The target is a thioesterase domain-containing protein from Pseudomonadota, possibly one domain of a longer chain. Its site is a patch of β-strands with an adjoining loop, and the binder is a nanobody. All structures and binding effects described here, however plausible, are computed rather than measured.

Target sequence: MEFSVRIPFVELLGFELHKFESGEAEITFKPSDDHLNSFDVVHGGASMTLLDVVMAHAARSVEVDMGCVTIEMKTSFMRAAKGPLTAKGKLLHRTATMAFTEGSIFDAAGKLCAHATGTFKFVARLPVGAGSVQAFNRISTD

Starting nanobody: DVQLQESGGGLVQAGGSLRLSCAASGSTFPFDVRGWWRQAPGKEREFVARILSPDNTALADSVKGRFTISIDSAENTLALQMNRLKPEDTAVYYCFAYYKREYWGQGTQVTVSS

Structure prediction before any mutation:
């Protein structure tokens, strides 16, 4: 399935959305050489981006007409990430304006590589696209 | 406590088929991952197949086209359909699941005679 909005950094990384409903999201990521660290495994920054995006989509899945912005996240890196990755995001709890989530990254064999918790705030408008001056001026500082 | 139990192993001739099943006792956990690993004598345990969602399955290259992983939604049991079995598929097959931690079954022997 397609992301509901164009996210240039997500396009740069090549994330593919597979689930976006009922407080859940699933994203796959096939890393290229440009996404690796000096040990030839997926860079922690790419993993954190994958977790941020999957958790944000888990939150947005219950408020599809709104955007959300990251307030905080904490990531644990437990196993080197190699090859195709799958991230799963879950909404744990929400209020009217906030979402509390978790995300996990699994490698091609289904082993857990990284886990995060995240807190997001629902915002009144979705980004209209990468590089939009109006989206930048109207959406919070994400 | 959650325990995974495999069934369906046994002795089969090369070219034959087996269907493995794995049930979780006392659990309704929404497992994030389920899969199968195998271990031949004197070798390390190796990945066979996993399923993260109905549309997100993966198999090891050595079994692609011969094995199929699935979940029986009515019974919420994990299955591995193994067709065109070869002697090199002989191993103990382990059920694997993840929900906040890893769960492993005790294993079931699959023996493929030449």
């Amino acid at each position: 399935m397609e992301f509901s909005v164009r996210i240039p950094f997500v396009e740069l990384l090549g994330f593919e959305l597979h689930k976006f409903e009922s407080g859940e999201a699933e994203i796959t990521f096939k890393p290229s050489d440009d996404h690796l660290n000096s040990f030839d495994v997926v860079h922690g920054g790419a993993s954190m981006t994958l977790l941020d995006v999957v958790m944000a989509h888990a939150a947005r899945s219950v408020e599809v007409d709104m955007g959300c912005v990251t307030i905080e996240m904490k990531t644990s890196f437990m196993r080197a990430a190699k090859g195709p990755l799958t991230a799963k995001g879950k909404l744990l709890h929400r209020t009217a304006t906030m979402a509390f989530t978790e995300g996990s990254i699994f490698d091609a064999a289904g082993k857990l590589c990284a886990h995060a918790t995240g807190t997001f705030k629902f915002v009144a408008r979705l980004p209209v696209g990468a590089g939009s001056v109006q989206a930048f001026n109207r959406i919070s500082t994400d | 406590d959650v325990q995974l139990q495999e069934s369906g192993g046994g002795l089969v001739q090369a070219g034959g088929s087996l269907r493995l099943s794995c049930a979780a006792s006392g659990s309704t956990f929404p497992f994030d991952v389920r899969g199968w690993w195998r271990q031949a004598p004197g070798k390390e345990r190796e990945f066979v197949a996993r399923i993260l969602s109905p549309d997100n399955t993966a198999l090891a290259d050595s079994v692609k086209g011969r094995f199929t992983i699935s979940i029986d939604s009515a019974e919420n049991t994990l299955a591995l359909q193994m067709n065109r079995l070869k002697p090199e598929d002989t191993a103990v097959y382990y059920c694997f699941a993840y929900y906040k931690r890893e769960y492993w079954g005790q294993g079931t022997q699959v023996t493929v005679s030449s």

Numbering is sequential along each chain, not by an antibody scheme. Each step makes replacements in the parent sequence, the best design so far.

## Step 1: L52M

The L52M variant is predicted to bind more strongly than the starting nanobody and becomes the parent sequence. In CDR2, methionine lies against target T86, K88 and F106 and makes a backbone hydrogen bond to K88, just as leucine does. These contacts leave the gain unexplained.

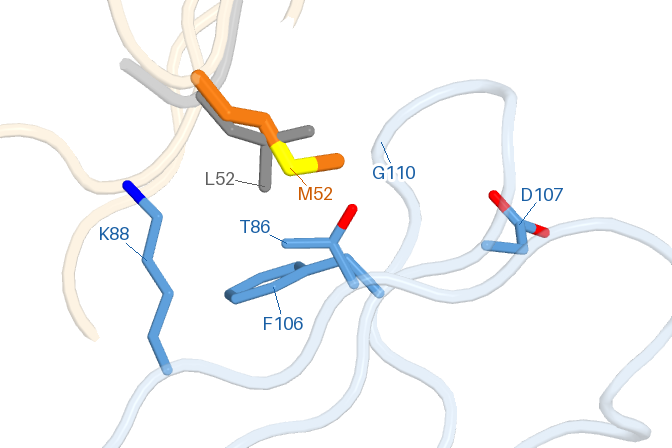
L52M beside target T86, K88 and F106, with the old side chain gray, the new one orange and target residues blue. The close-ups each come from a single predicted structure, whose polar contacts are dashed; the text goes by what most predictions agree on, which may be fewer bonds.

## Step 2: Y98F

With Y98F, the modelled complex seems about as tightly bound, so the parent sequence stays. Either ring at this CDR3 position rests on target F106 and L112, suggesting that the hydroxyl adds little.

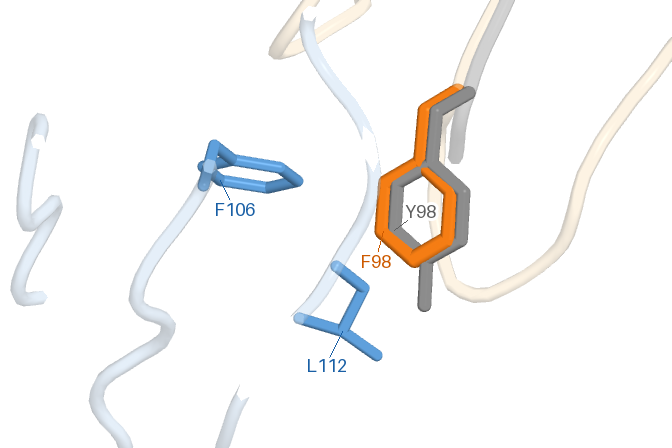
Y98F beside target F106 and L112.

## Step 3: E102R

In the prediction, E102R appears to compromise binding severely and is discarded. The CDR3 glutamate forms a salt bridge with target K111, whereas the arginine variant cannot be placed reliably on the target. Turning charge attraction into repulsion is a likely cause.

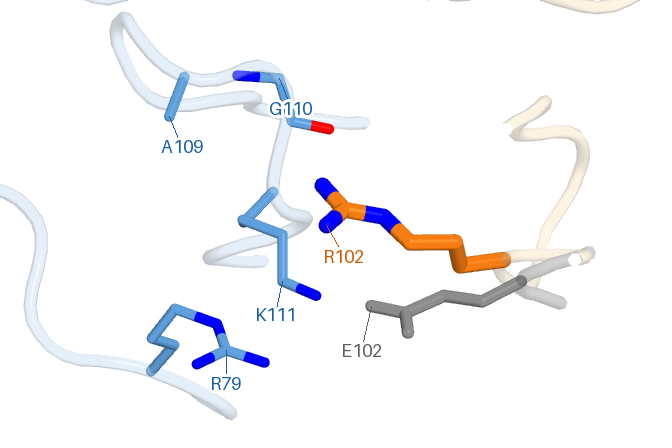
E102R laid onto the parent's pose, near target R79, A109, G110 and K111.

## Step 4: M52F+K100N

M52F+K100N is predicted to improve binding, and both replacements are carried forward. Phenylalanine still meets target T86, K88 and F106, though binder residues 52 and D32 lose their backbone hydrogen bonds to K88. Binder F96 now touches target K111, and binder D55 gains a hydrogen bond to target H18 while nearing the target's like-charged E26.

Position 100 in CDR3 has no lasting target contact before or after. The new ring is thus the likelier contributor, although this step cannot separate the two.

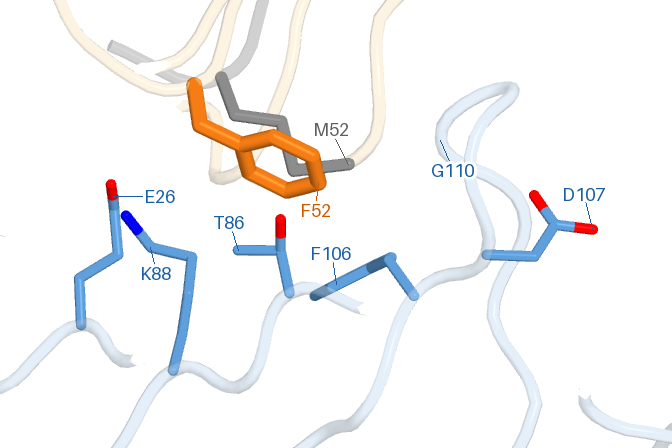
M52F beside target T86, K88 and F106.

## Step 5: S53R

The S53R variant is expected to bind far less strongly than the parent sequence and is dropped. The CDR2 serine hydrogen-bonds to target E26. Arginine merely leans on that glutamate and brings its positive charge near target K19, while binder D55 loses its bond to target H18. Lost hydrogen bonds and repulsion may both contribute.

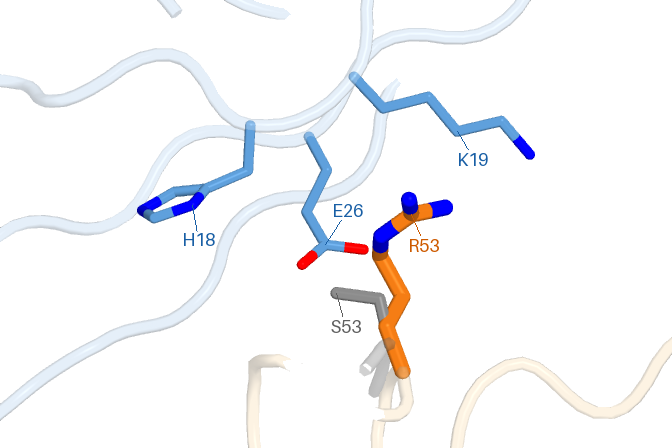
S53R beside target H18, K19 and E26.

## Step 6: F52T

With F52T, the computed complex seems much more loosely bound, so F52 stays. Threonine hydrogen-bonds to target E26 and, through the backbone, to target K88. It still touches target T86 but no longer packs against K88 or F106. The added polar bonds apparently cannot make up for the lost nonpolar contact.

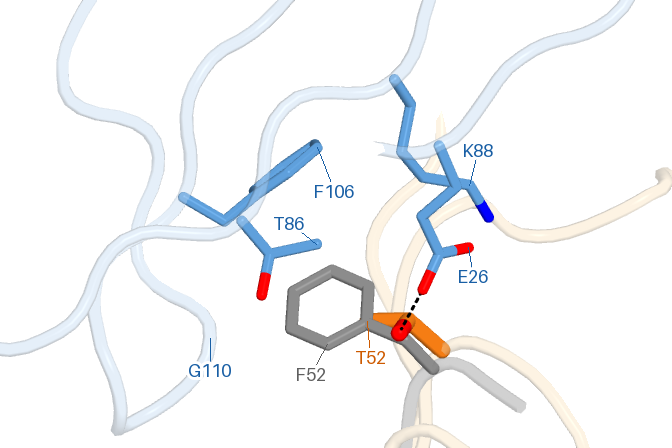
F52T beside target E26, T86, K88 and F106.

## Step 7: F52L

By computation, F52L appears to compromise binding and is not kept. Leucine reaches the same target T86, K88 and F106, and the backbone bonds to K88 return, but binder D55 loses its bond to target H18. With N100 held constant, the comparison favors phenylalanine itself, perhaps because a broad ring covers this patch more fully.

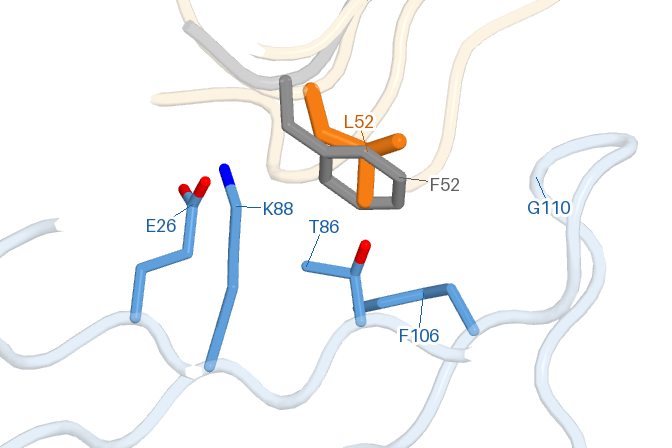
F52L beside target T86, K88 and F106.

## Step 8: R50L+A58F

R50L+A58F, both in CDR2, is predicted to impair binding, and neither replacement is retained. Binder R50 hydrogen-bonds to the backbone of target A108; leucine lies along target A108, A109 and G110 without that bond. Binder A58 only grazes target A108, whereas phenylalanine presses against it and target P84.

Elsewhere, binder F52 loses contact with target K88. The missing hydrogen bond is a plausible cost, but either replacement could be responsible.

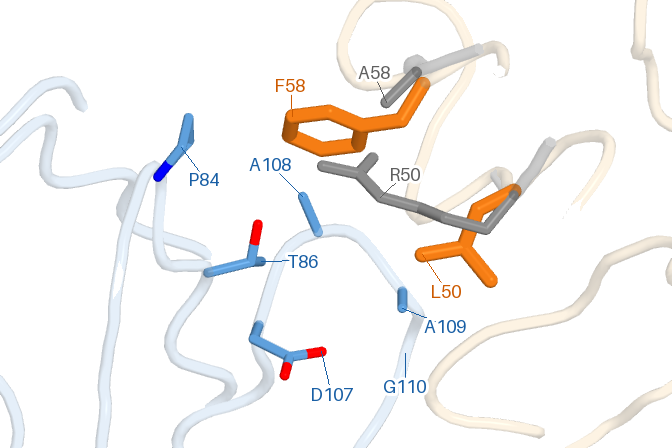
R50L+A58F beside target P84, A108, A109 and G110.

## Step 9: S53I

The S53I variant is predicted to bind far less strongly than the parent sequence and is set aside. Isoleucine contacts target H18 and E26, but the serine's hydrogen bond to E26 disappears, as does binder D55's to H18. Arginine causes the same losses, which suggests that this position needs a small polar side chain.

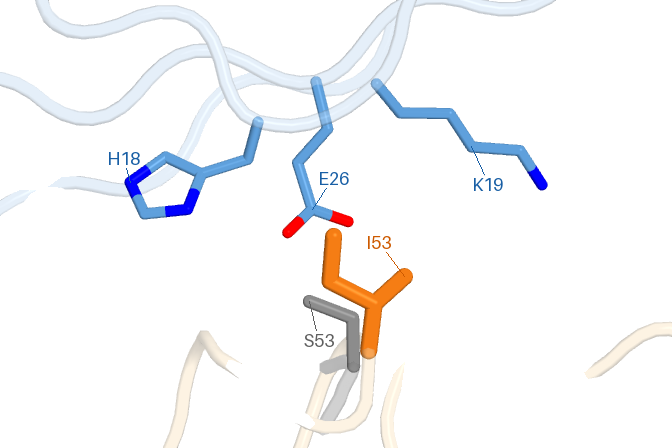
S53I beside target H18, K19 and E26.

## Step 10: R50Y

With R50Y, the modelled complex seems much more loosely bound, and the parent sequence stands. Tyrosine sits against target A108 and A109 but, despite its hydroxyl, does not reproduce arginine's bond to the A108 backbone. As with leucine, packing seems a poor substitute for that bond.

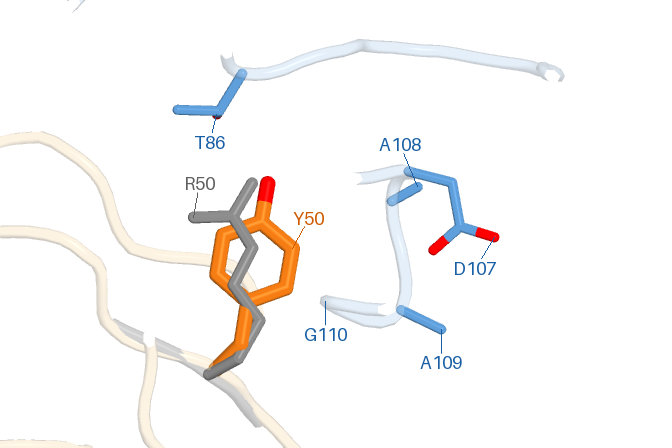
R50Y beside target A108, A109 and G110.

## Step 11: P54S

In the prediction, P54S appears roughly neutral and is not adopted. Neither proline nor serine at this CDR2 position holds a persistent contact with the target, which may explain the tolerance.

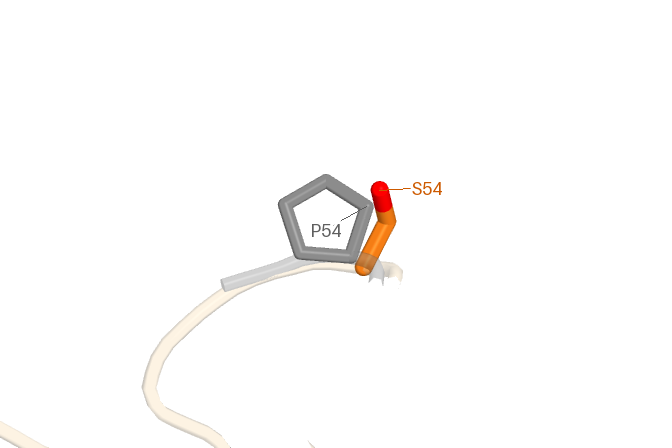
P54S, with no target residue close enough to be drawn.

## Step 12: R50T

R50T is predicted to improve binding and enters the parent sequence. Threonine preserves both the hydrogen bond to the target A108 backbone and the contact with A109. Binder framework residue F47 now reaches target A108, and binder D32 and F52 make backbone bonds to target K88, although binder V33 and F96 lose touch with target G110 and K111, respectively.

A shorter side chain that keeps the hydrogen bond may let its neighbors settle more favorably.

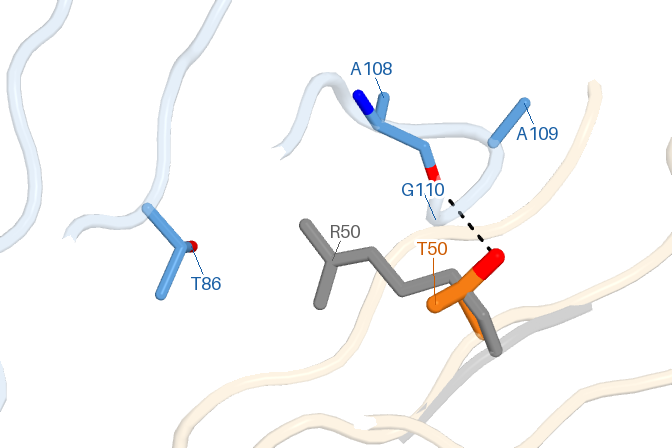
R50T beside target T86, A108, A109 and G110.

## Step 13: Y99N

The Y99N variant is expected to bind about as strongly as the parent sequence, which stays unchanged. Both side chains at this CDR3 position only brush target K90, so the ring probably contributes little.

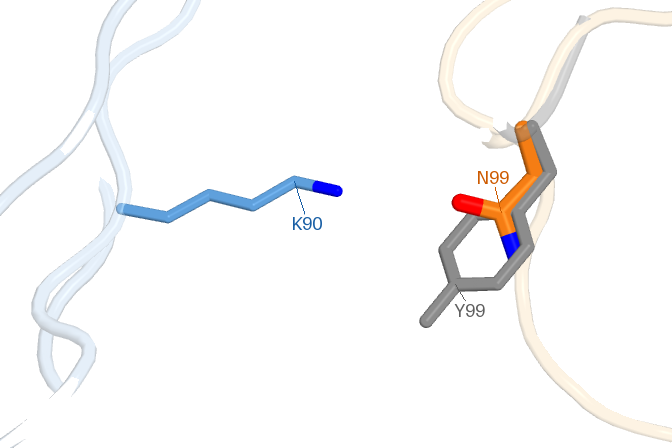
Y99N beside target K90.

## Step 14: Y98F

With Y98F in the present parent sequence, the computed complex again seems about as tightly bound, and tyrosine remains. Contact with target F106 and L112 persists, so the hydroxyl looks dispensable in this background too.

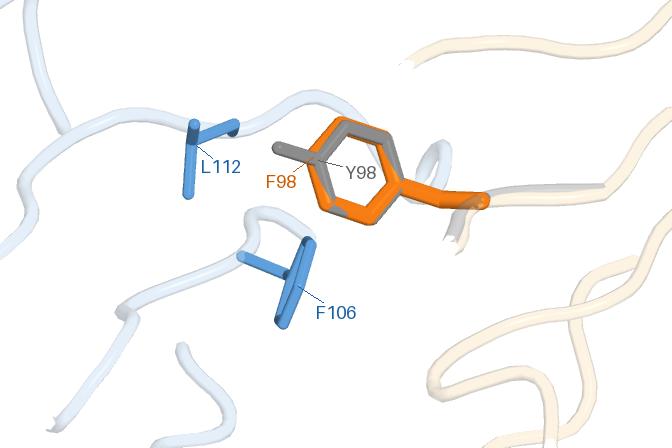
Y98F near target F106 and L112.

## Step 15: F52L

By computation, F52L appears to compromise binding alongside T50 as well, and is dropped. Phenylalanine here spans target T86, K88, F106 and G110. Leucine keeps the backbone bond to K88 but packs only against T86, supporting the inference that coverage matters.

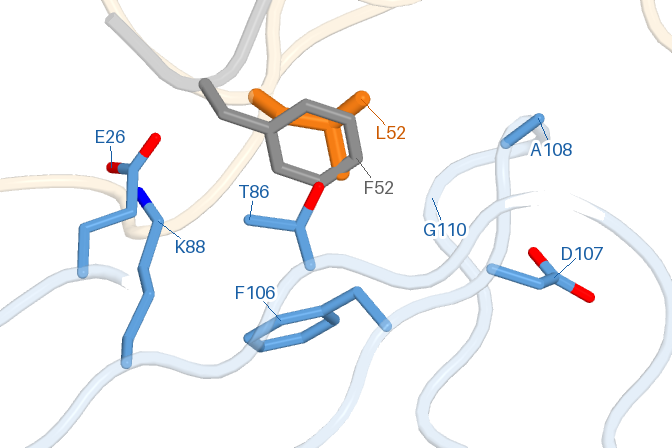
F52L near target T86, K88, F106 and G110.

## Step 16: N56R+A58V

N56R+A58V is predicted to impair binding and is not carried forward. In CDR2, asparagine hydrogen-bonds to target E26 and T86, while arginine keeps only the T86 bond. Valine scarcely reaches target A108, on which alanine rests. Binder S53 also loses its bond to target E26. Disrupted bonding around that glutamate is a plausible cause, though neither replacement is tested alone.

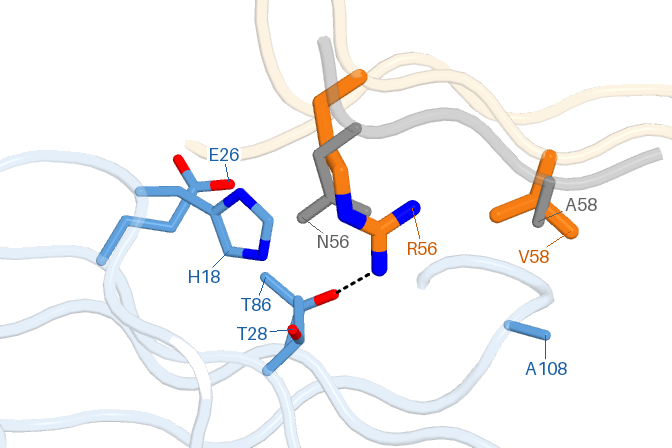
N56R+A58V beside target E26, T86 and A108.

## The resulting design

The best design comes from step 12 and carries R50T+L52F+K100N relative to the start. It is predicted to bind far more strongly than the starting nanobody, and its interface is modelled with confidence.

Final sequence: DVQLQESGGGLVQAGGSLRLSCAASGSTFPFDVRGWWRQAPGKEREFVATIFSPDNTALADSVKGRFTISIDSAENTLALQMNRLKPEDTAVYYCFAYYNREYWGQGTQVTVSS

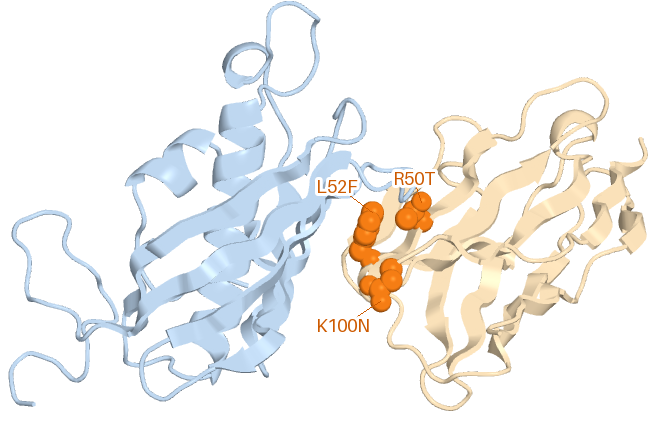
The final complex, with the target pale blue, the binder pale orange and the side chains of R50T+L52F+K100N as orange spheres.

The predictions favor a binder with a broad hydrophobic side chain at position 52, covering target T86, K88 and F106, and a compact hydrogen-bonding one at position 50, engaging the target A108 backbone. They also favor keeping a small polar residue at 53 and probably asparagine at 56, both facing target E26, and an acidic residue at 102 opposite target K111.

Binder position 98 accepts tyrosine or phenylalanine against target F106 and L112, and positions 54 and 99 tolerate the replacements tried. Binder D32 pairs with target K90, and framework W37 and F47 rest on the target loop around A109, but their importance is untested. The changes to avoid are leucine or threonine at 52, bulk at 53, side chains at 50 that give up the hydrogen bond, and charge reversal at 102.